# Nanobody mutants against ribosomal protein uL18

The target is large ribosomal subunit protein uL18 from Staphylococcus haemolyticus.

Target sequence: MISKIDKNKVRLKRHARVRTKLSGTAEKPRLNVYRSNKHIYAQIIDDVKGETLVQASSKDKDIASDSTSKVDLSTKVGEAIAKKASDKGIKEIVFDRGGYLYHGRVKALAEAARESGLEF

Starting nanobody, numbered sequentially rather than by an antibody scheme: QLQLVESGGGLVQAGGSLRLSCTASGSTDPMGWFRQGPGKEREFVASIRLDDGRTYYADSVKGRFTISRDNAKNTLYLQMNSLKSEDTAVYYCAAWEPLTGDTWTRHWGKGTRVTVSS

Co-folded model of the target and the binder:
Amino acid sequence: MISKIDKNKVRLKRHARVRTKLSGTAEKPRLNVYRSNKHIYAQIIDDVKGETLVQASSKDKDIASDSTSKVDLSTKVGEAIAKKASDKGIKEIVFDRGGYLYHGRVKALAEAARESGLEF
Amino acid sequence: QLQLVESGGGLVQAGGSLRLSCTASGSTDPMGWFRQGPGKEREFVASIRLDDGRTYYADSVKGRFTISRDNAKNTLYLQMNSLKSEDTAVYYCAAWEPLTGDTWTRHWGKGTRVTVSS
């Protein structure tokens, strides 16, 4: 076995490839996902201005206190990012799964956001 | 090709109730309702996830509207109670269908008009 530590580098390479084809604007900003071993983070980004419009994570107090599993936390983050987006008048986004596979925690976040009314 | 057909719209007095239906030509998950009032942008109303029954509602309709589905009939419902003039809109049935990879297509019905008179 040559290396066990390069999974994040592989993800970052995949994400860089995705970003060459995917960009957010003020009208249709980018919903980006980042996942650590313990937490999941979501940001809605205007790539033209280089500005984060809203964000939510499993570290937020109101989310962490209500959840018992990583999938449940991801669902709560998805609900929260969609509500914050709605409060700012953001209706449509372009989904950026951050170089992760679309399953598990990433899928749970995306499904909750979509089902809470965010359009993508 | 998935088709969505809404029905049940009409004129109703404020405080009244109305039940909308949407029949899908095939199985799809999730499904939901959006609406567009006069001179307003389309807004989310409610959604339901068929595999576990999980629901979401816009804050403006919580406690008054109930989304449900009859899987045997492939029909989505929206029960609207305690209607207000602000609920006047064209109501659209919506469904998400996966295409390839992680991309989706949203399907919309043609809409059914609800008018709430004072």
């Amino acid at each position: 076995m040559i290396s066990k530590i390069d999974k994040n580098k592989v993800r970052l390479k995949r994400h860089a490839r995705v970003r060459t084809k995917l960009s957010g604007t003020a009208e249709k900003p980018r919903l980006n996902v980042y996942r650590s071993n313990k937490h999941i983070y979501a940001q809605i980004i205007d790539d033209v201005k280089g500005e984060t419009l809203v964000q939510a994570s499993s570290k937020d107090k109101d989310i962490a206190s209500d959840s018992t599993s990583k999938v449940d936390l991801s669902t709560k983050v998805g609900e929260a990012i969609a509500k914050k987006a709605s409060d700012k008048g953001i209706k449509e986004i372009v989904f950026d799964r951050g170089g992760y596979l679309y399953h598990g925690r990433v899928k749970a976040l995306a499904e909750a956001a979509r089902e809470s009314g965010l359009e993508f | 090709q998935l088709q969505l057909v809404e029905s049940g719209g009409g004129l109703v007095q404020a405080g009244g109730s109305l039940r909308l239906s949407c029949t899908a030509s095939g199985s799809t998950d999730p499904m939901g309702w959006f609406r567009q009032g006069p001179g307003k942008e389309r807004e989310f109303v409610a959604s339901i996830r068929l595999d576990d029954g999980r629901t979401y509602y816009a804050d403006s309709v919580k406690g008054r509207f109930t989304i449900s589905r009859d899987n045997a009939k492939n029909t989505l419902y929206l029960q609207m109670n305690s209607l207000k003039s602000e609920d006047t809109a064209v109501y659209y049935c919506a469904a998400w269908e996966p295409l390839t990879g992680d991309t989706w297509t949203r399907h919309w019905g043609k809409g059914t008009r609800v008018t709430v008179s004072s």

However plausible they seem, the structures and binding effects described here are computed, not measured.

## R106T

In the starting nanobody, R106 of the CDR3 loop forms salt bridges with target E92 and E119 and rests against E119. Swapping it for threonine has a strongly negative predicted effect. The mutant cannot be placed reliably on the target, so its contacts are unknown. Loss of charge or loss of side-chain reach could be responsible, and the starting design remains the current lead.

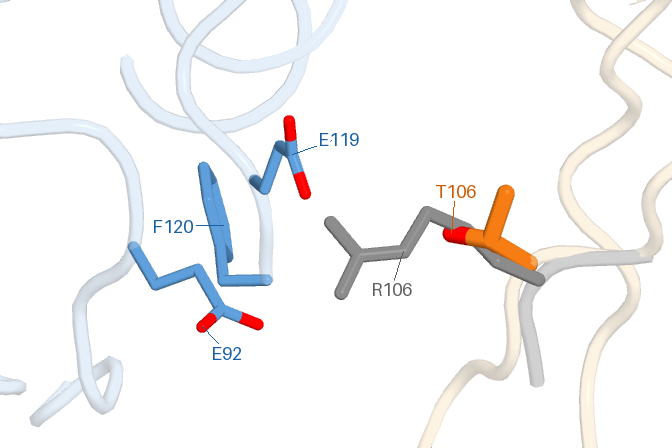
R106T laid onto the earlier design's pose, with the old side chain in gray, the new one in orange and target E92, E119 and F120 in blue. The close-ups each come from a single predicted structure, whose polar contacts are dashed; only those that persist from model to model count as bonds in the text.

## P98R

Binder P98, also in CDR3, has no persistent contact with the target. With arginine in its place, the predicted effect is positive, and this mutant becomes the current lead. R98 lies against target Y102, which may account for the gain. It also approaches target K107, while binder K62 comes near target K83; these pairings of positive charges are apparently tolerated.

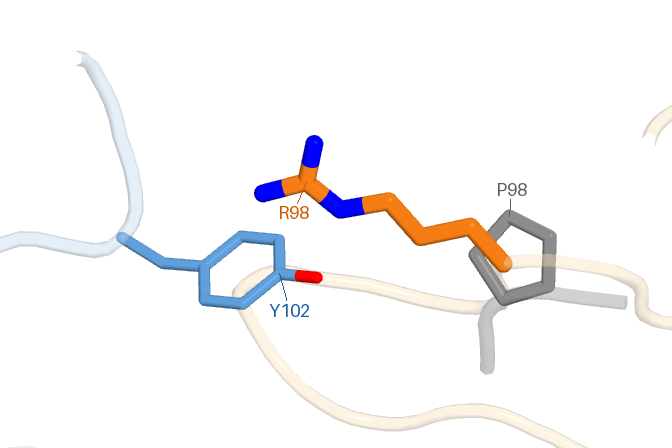
The P98R swap with target Y102.

## D29H

This swap puts histidine in place of D29, a CDR1 residue that does not consistently touch the target. The predicted effect is strongly negative. No dependable binding arrangement emerges, and direct contacts offer no explanation. The aspartate may help to shape its own loop, and it is retained.

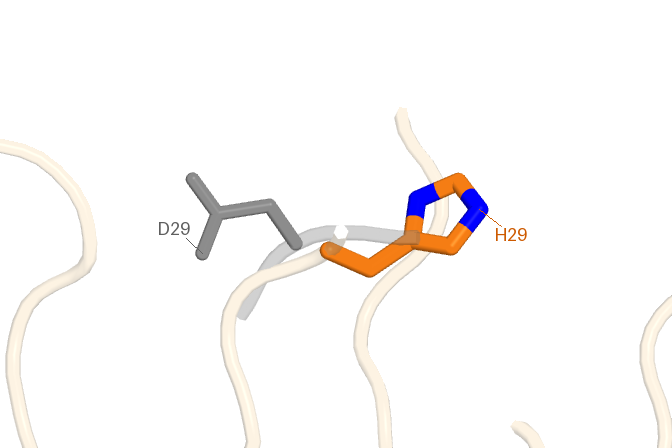
The D29H swap, with no target residue close enough to be drawn.

## T103K

T103 in CDR3, which lacks a stable target contact, is changed to lysine. The swap has a positive predicted effect and joins P98R in the current lead. K103 finds no regular partner either, but neighboring D102 now touches target F95, and binder K62 is no longer close to target K83. The benefit may be indirect, perhaps through a small adjustment of the loop.

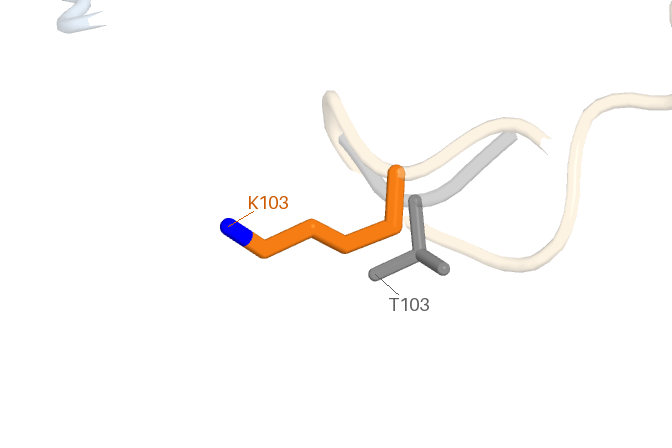
The T103K swap, with no target residue within drawing range.

## Y56G

Binder Y56, at the far edge of CDR2, hydrogen-bonds to target E79 and lies against the helical residues E79, E115 and S116. When glycine replaces it, the predicted effect is strongly negative, and the model yields no trustworthy complex. Glycine removes the ring and its hydroxyl while loosening the backbone, so this mutant cannot show which change matters most.

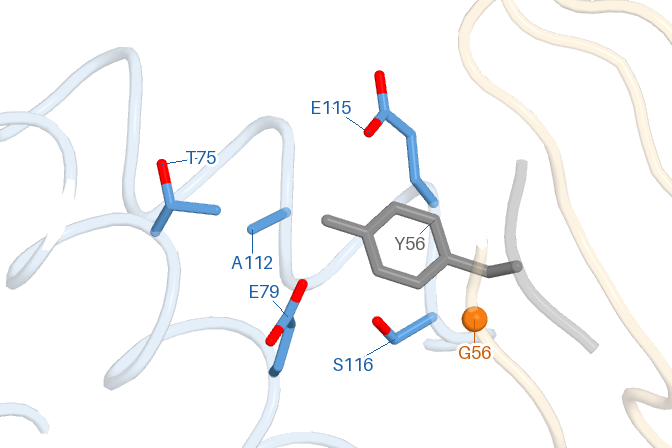
The Y56G swap with target T75, E79, A112, E115 and S116.

## R106L

Leucine replaces binder R106, which in the current lead pairs with target E92 and E119 and sits near the positive charge of target K28. The predicted effect is neutral, and the swap is not kept.

L106 still lies against E119. Binder F34 gains contact with target G117, while binder R98 loses target Y102 and binder D102 loses target F95. The salt bridges at position 106 thus appear dispensable. Given the threonine result, a side chain long enough to cover E119 may matter more than charge, although relief of repulsion from K28 could also compensate.

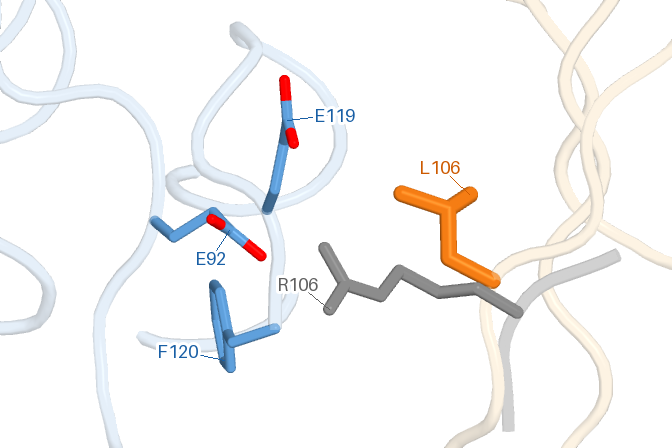
The R106L swap with target E92, E119 and F120.

## Y56V

This mutant places valine at binder position 56, where tyrosine hydrogen-bonds to target E79 and spans E79, E115 and S116. The result is a large negative predicted effect. V56 reaches only S116. Binder R54 gains a salt bridge to target E79, but binder R49 loses its bridge to target E111, and binder D102 leaves target F95. Together with the glycine mutant, this suggests that the site needs tyrosine's broad ring, its hydroxyl, or both.

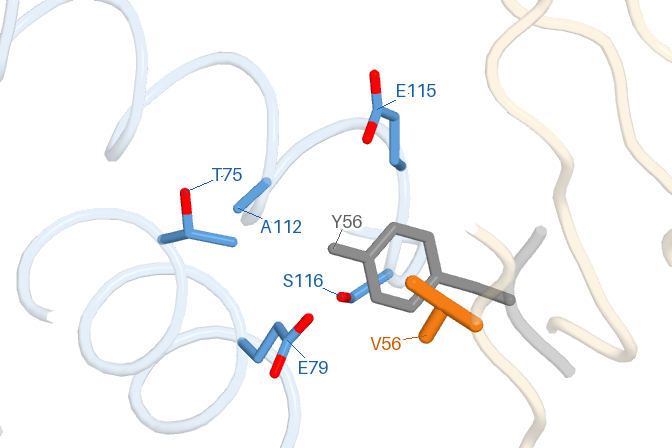
The Y56V swap with target T75, E79, A112, E115 and S116.

## R49N

R49 in CDR2 forms salt bridges with target E111 and E115 and leans on E115. Substituting asparagine makes the predicted effect strongly negative. The mutant's position on the target is too uncertain to assign contacts. A short, neutral amide probably cannot stand in for a long, positive side chain that reaches glutamates on successive turns of a helix.

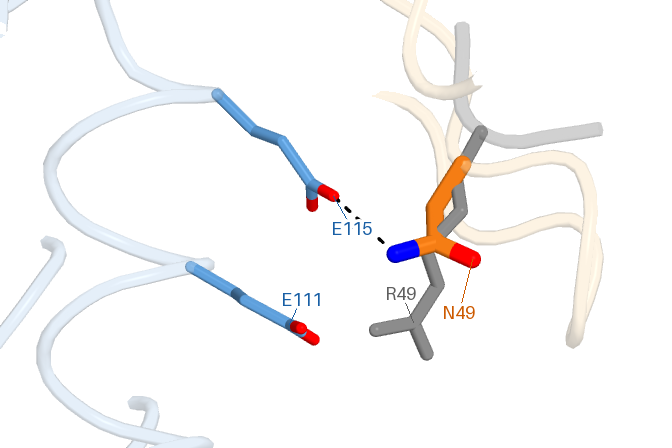
The R49N swap with target E111 and E115.

## W104F

W104 in CDR3 rests against target R114 and is swapped for phenylalanine. The predicted effect is positive, so the current lead now carries P98R, T103K and W104F. F104 keeps the contact with R114, and binder P30 now touches that arginine too. The smaller ring may preserve a useful aromatic surface while letting CDR1 settle closer.

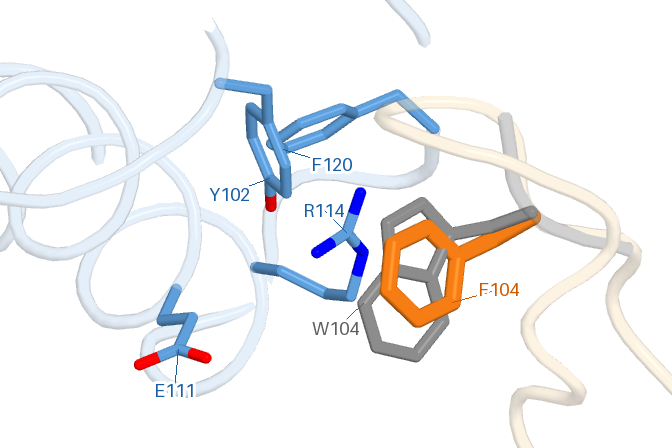
The W104F swap with target Y102, E111, R114 and F120.

## D29H in the W104F background

Histidine again replaces binder D29, which still has no lasting target contact. Relative to the current lead, the predicted effect is strongly negative. H29 does not engage the target, but adjacent P30 loses target R114 and E115, and binder E41 loses its salt bridge to target K91. This fits the idea that D29 helps to position CDR1, although it does not establish how.

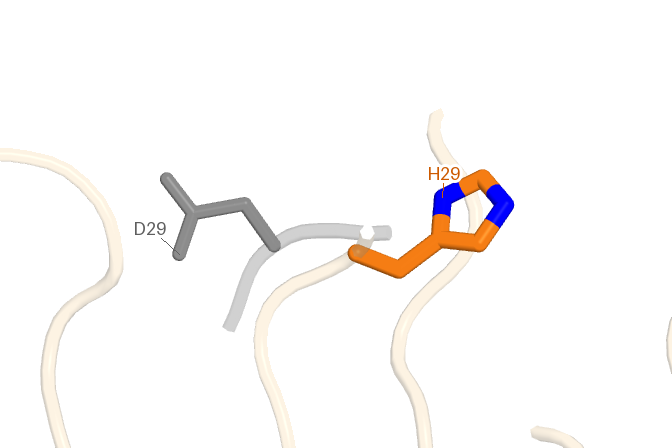
The D29H swap, with no target residue near enough to appear.

## P30A

P30 in CDR1 sits against target R114 and E115. Changing it to alanine has a negative predicted effect. A30 retains only E115, and the changes spread. Binder F34 and S47 lose their packing against target E119 and E115, respectively, and binder R49 loses its salt bridge to target E111.

In exchange, binder Y56 touches target A112, binder R98 pairs with target E111, and binder D102 makes a backbone hydrogen bond with target R114. These gains evidently do not compensate, perhaps because proline's rigid ring supports a better overall fit.

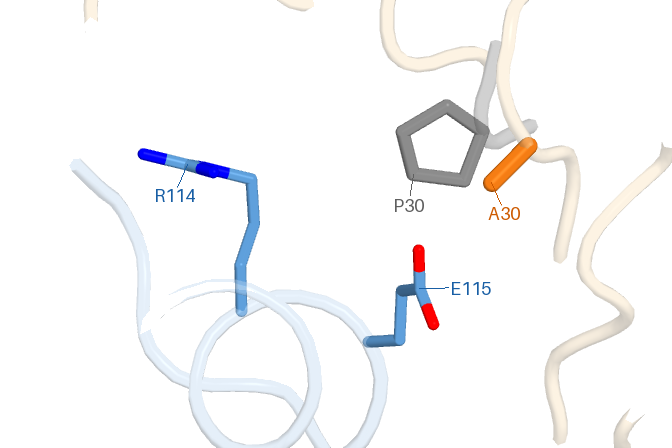
The P30A swap with target R114 and E115.

## T105R

Arginine replaces T105, a CDR3 residue with no regular partner on the target. The predicted effect is essentially nil, and threonine stays. R105 has no such partner either, although binder R98 gains a salt bridge to target E111 and binder R106 touches target F120. The position probably tolerates the larger side chain because it lies outside the contact surface.

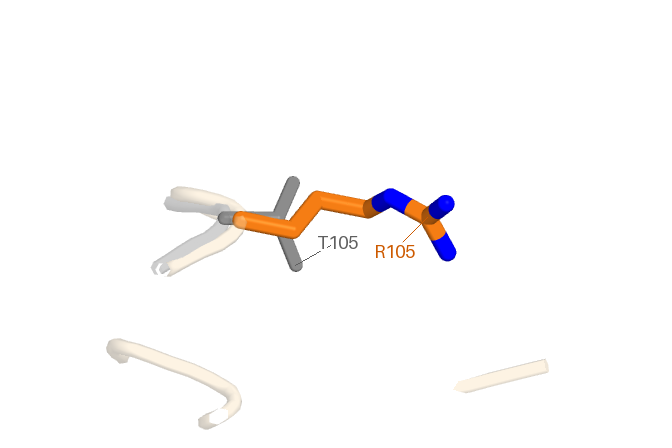
The T105R swap, with no target residue close enough to show.

## T28I

T28 in CDR1 makes no sustained contact with the target and is changed to isoleucine. Here the predicted effect is negative. I28 also stays off the target, while binder P30 loses target R114 and binder W96 loses its hydrogen bond to the backbone of target F120. Binder R98 pairs with target E111 and binder R106 moves away from target K28, without making up the difference. As with D29H, a disturbance of CDR1 is a plausible cause.

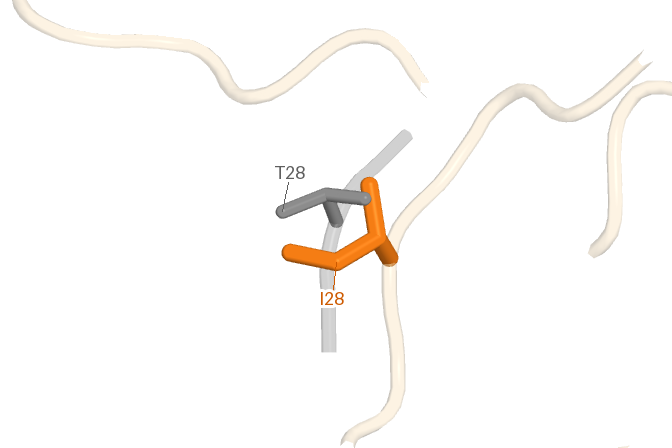
The T28I swap, with no target residue within drawing distance.

## L99I

L99 in CDR3, which does not reliably contact the target, becomes its isomer isoleucine. The swap is neutral in its predicted effect and is not carried forward. No contacts change, suggesting that the branching of this side chain matters little to the interface.

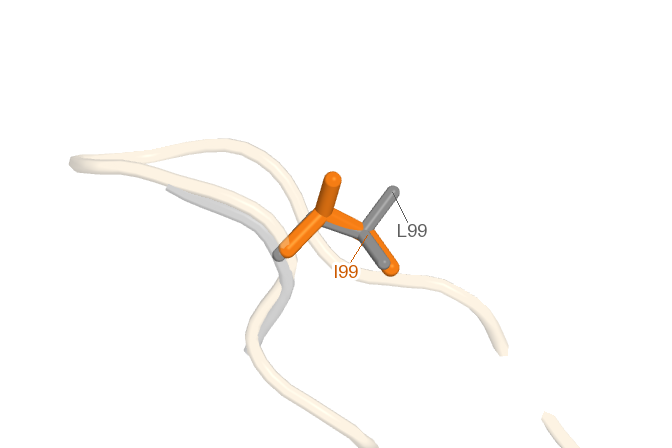
The L99I swap, with no target residue near enough to draw.

## T100S

Serine replaces binder T100, another CDR3 residue without a persistent target contact. The predicted effect is negligible, leaving the current lead unchanged. S100 adds no contacts and disturbs none, so the threonine methyl group appears unimportant.

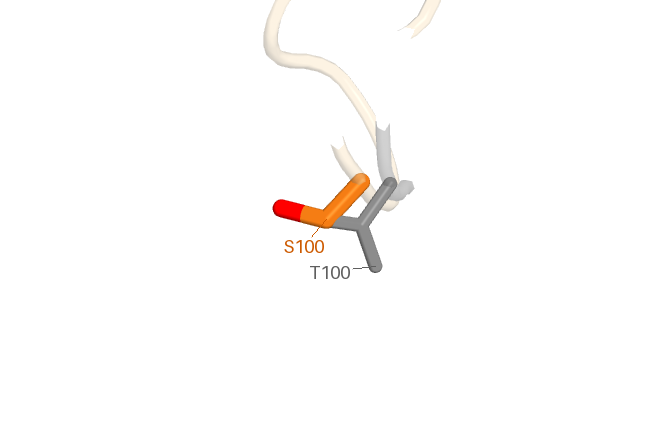
The T100S swap, with no target residue close enough to include.

## D102E

D102 in CDR3 forms a salt bridge with target R97 and fits against target F95 and Y102. Lengthening it to glutamate gives a negative predicted effect. E102 keeps R97 and Y102 but loses F95, while binder R98 gains a salt bridge to target E111. Because the charge is unchanged, the likely cause is geometry: the shorter aspartate seems to fit better beside the aromatic residues.

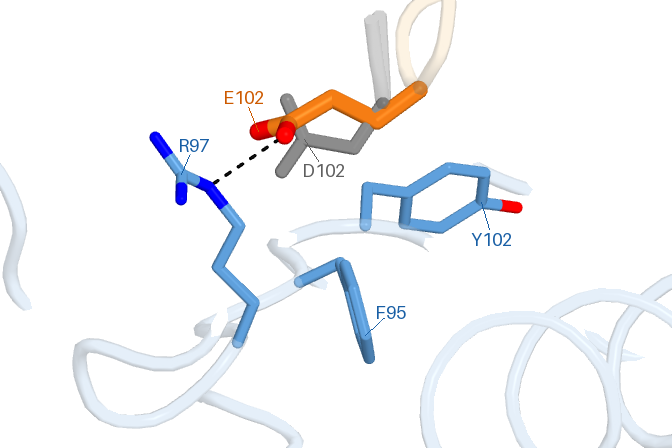
The D102E swap with target F95, R97 and Y102.

## S47F

Binder S47, at the start of CDR2, touches target E115 and hydrogen-bonds to its backbone. For the phenylalanine mutant, the predicted effect is strongly negative, and no credible bound arrangement is found. Phenylalanine lacks the hydroxyl and adds a bulky ring where the proteins approach closely, so crowding and the lost hydrogen bond may both contribute.

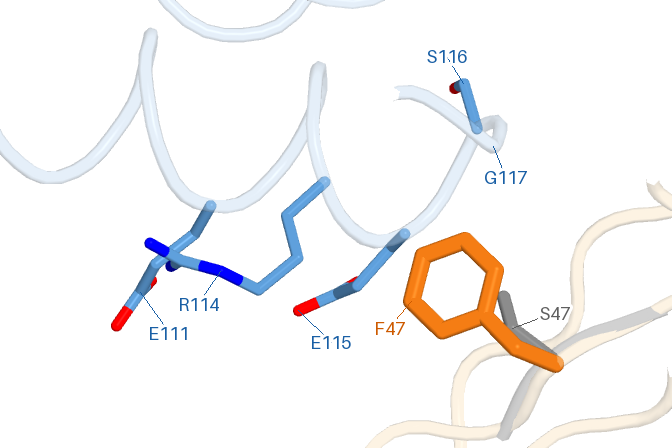
S47F laid onto the earlier design's pose, with target E111, R114, E115, S116 and G117.

## R106G

Glycine replaces binder R106, which bridges to target E92 and E119, lies along E119 and is near target K28. A large negative predicted effect follows, and the mutant's placement is unresolved. Glycine and threonine both fare badly here while leucine is tolerated, which supports a need for side-chain reach and packing more than for positive charge.

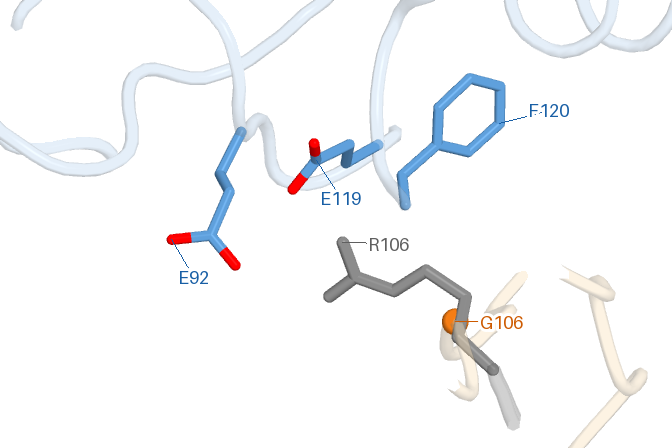
The R106G swap with target E92, E119 and F120.

## P98R, T103K and W104F combined

The best design overall carries P98R, T103K and W104F, all in CDR3. Their combined predicted effect relative to the starting nanobody is strongly positive, and the interface is modelled with confidence.

Final sequence: QLQLVESGGGLVQAGGSLRLSCTASGSTDPMGWFRQGPGKEREFVASIRLDDGRTYYADSVKGRFTISRDNAKNTLYLQMNSLKSEDTAVYYCAAWERLTGDKFTRHWGKGTRVTVSS

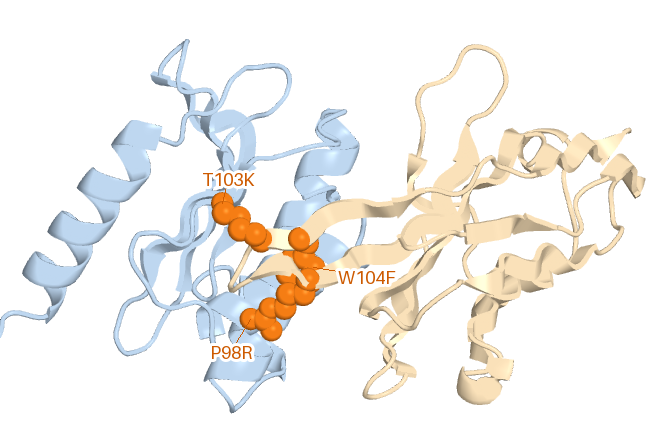
The whole final complex, with the target in pale blue, the binder in pale orange and the side chains that differ from the start as orange spheres.

## What the predictions favor against uL18

On the target's acidic helical surface, the predictions favor a long, positive side chain at binder position 49 for E111 and E115, tyrosine at 56 for E79, E115 and S116, and a small hydrogen-bond donor at 47 for the E115 backbone. Binder F44 and R54 also contact E115, though neither is varied here.

Around target R114, phenylalanine is preferred to tryptophan at binder position 104, and proline to alanine at 30. Among the target's loop residues, R97 is better served by aspartate than by glutamate at binder position 102. Target E119, also contacted by binder F34, R42 and W108, appears to need a side chain at 106 long enough to lie against it, whether arginine or leucine.

Arginine at binder position 98 and lysine at 103 are favored for less clear reasons: K103 has no stable target contact, and the contact of R98 with target Y102 is absent from the final model. An added salt bridge is no guarantee of improvement, since binder R98 pairs with target E111 only in mutants with neutral or negative predicted effects.

Binder positions 99, 100 and 105 tolerate the swaps tried. The predictions argue against short replacements at 49, 56 and 106, against added bulk at 47 or length at 102, and against treating T28 and D29 as free positions merely because they lack direct contacts.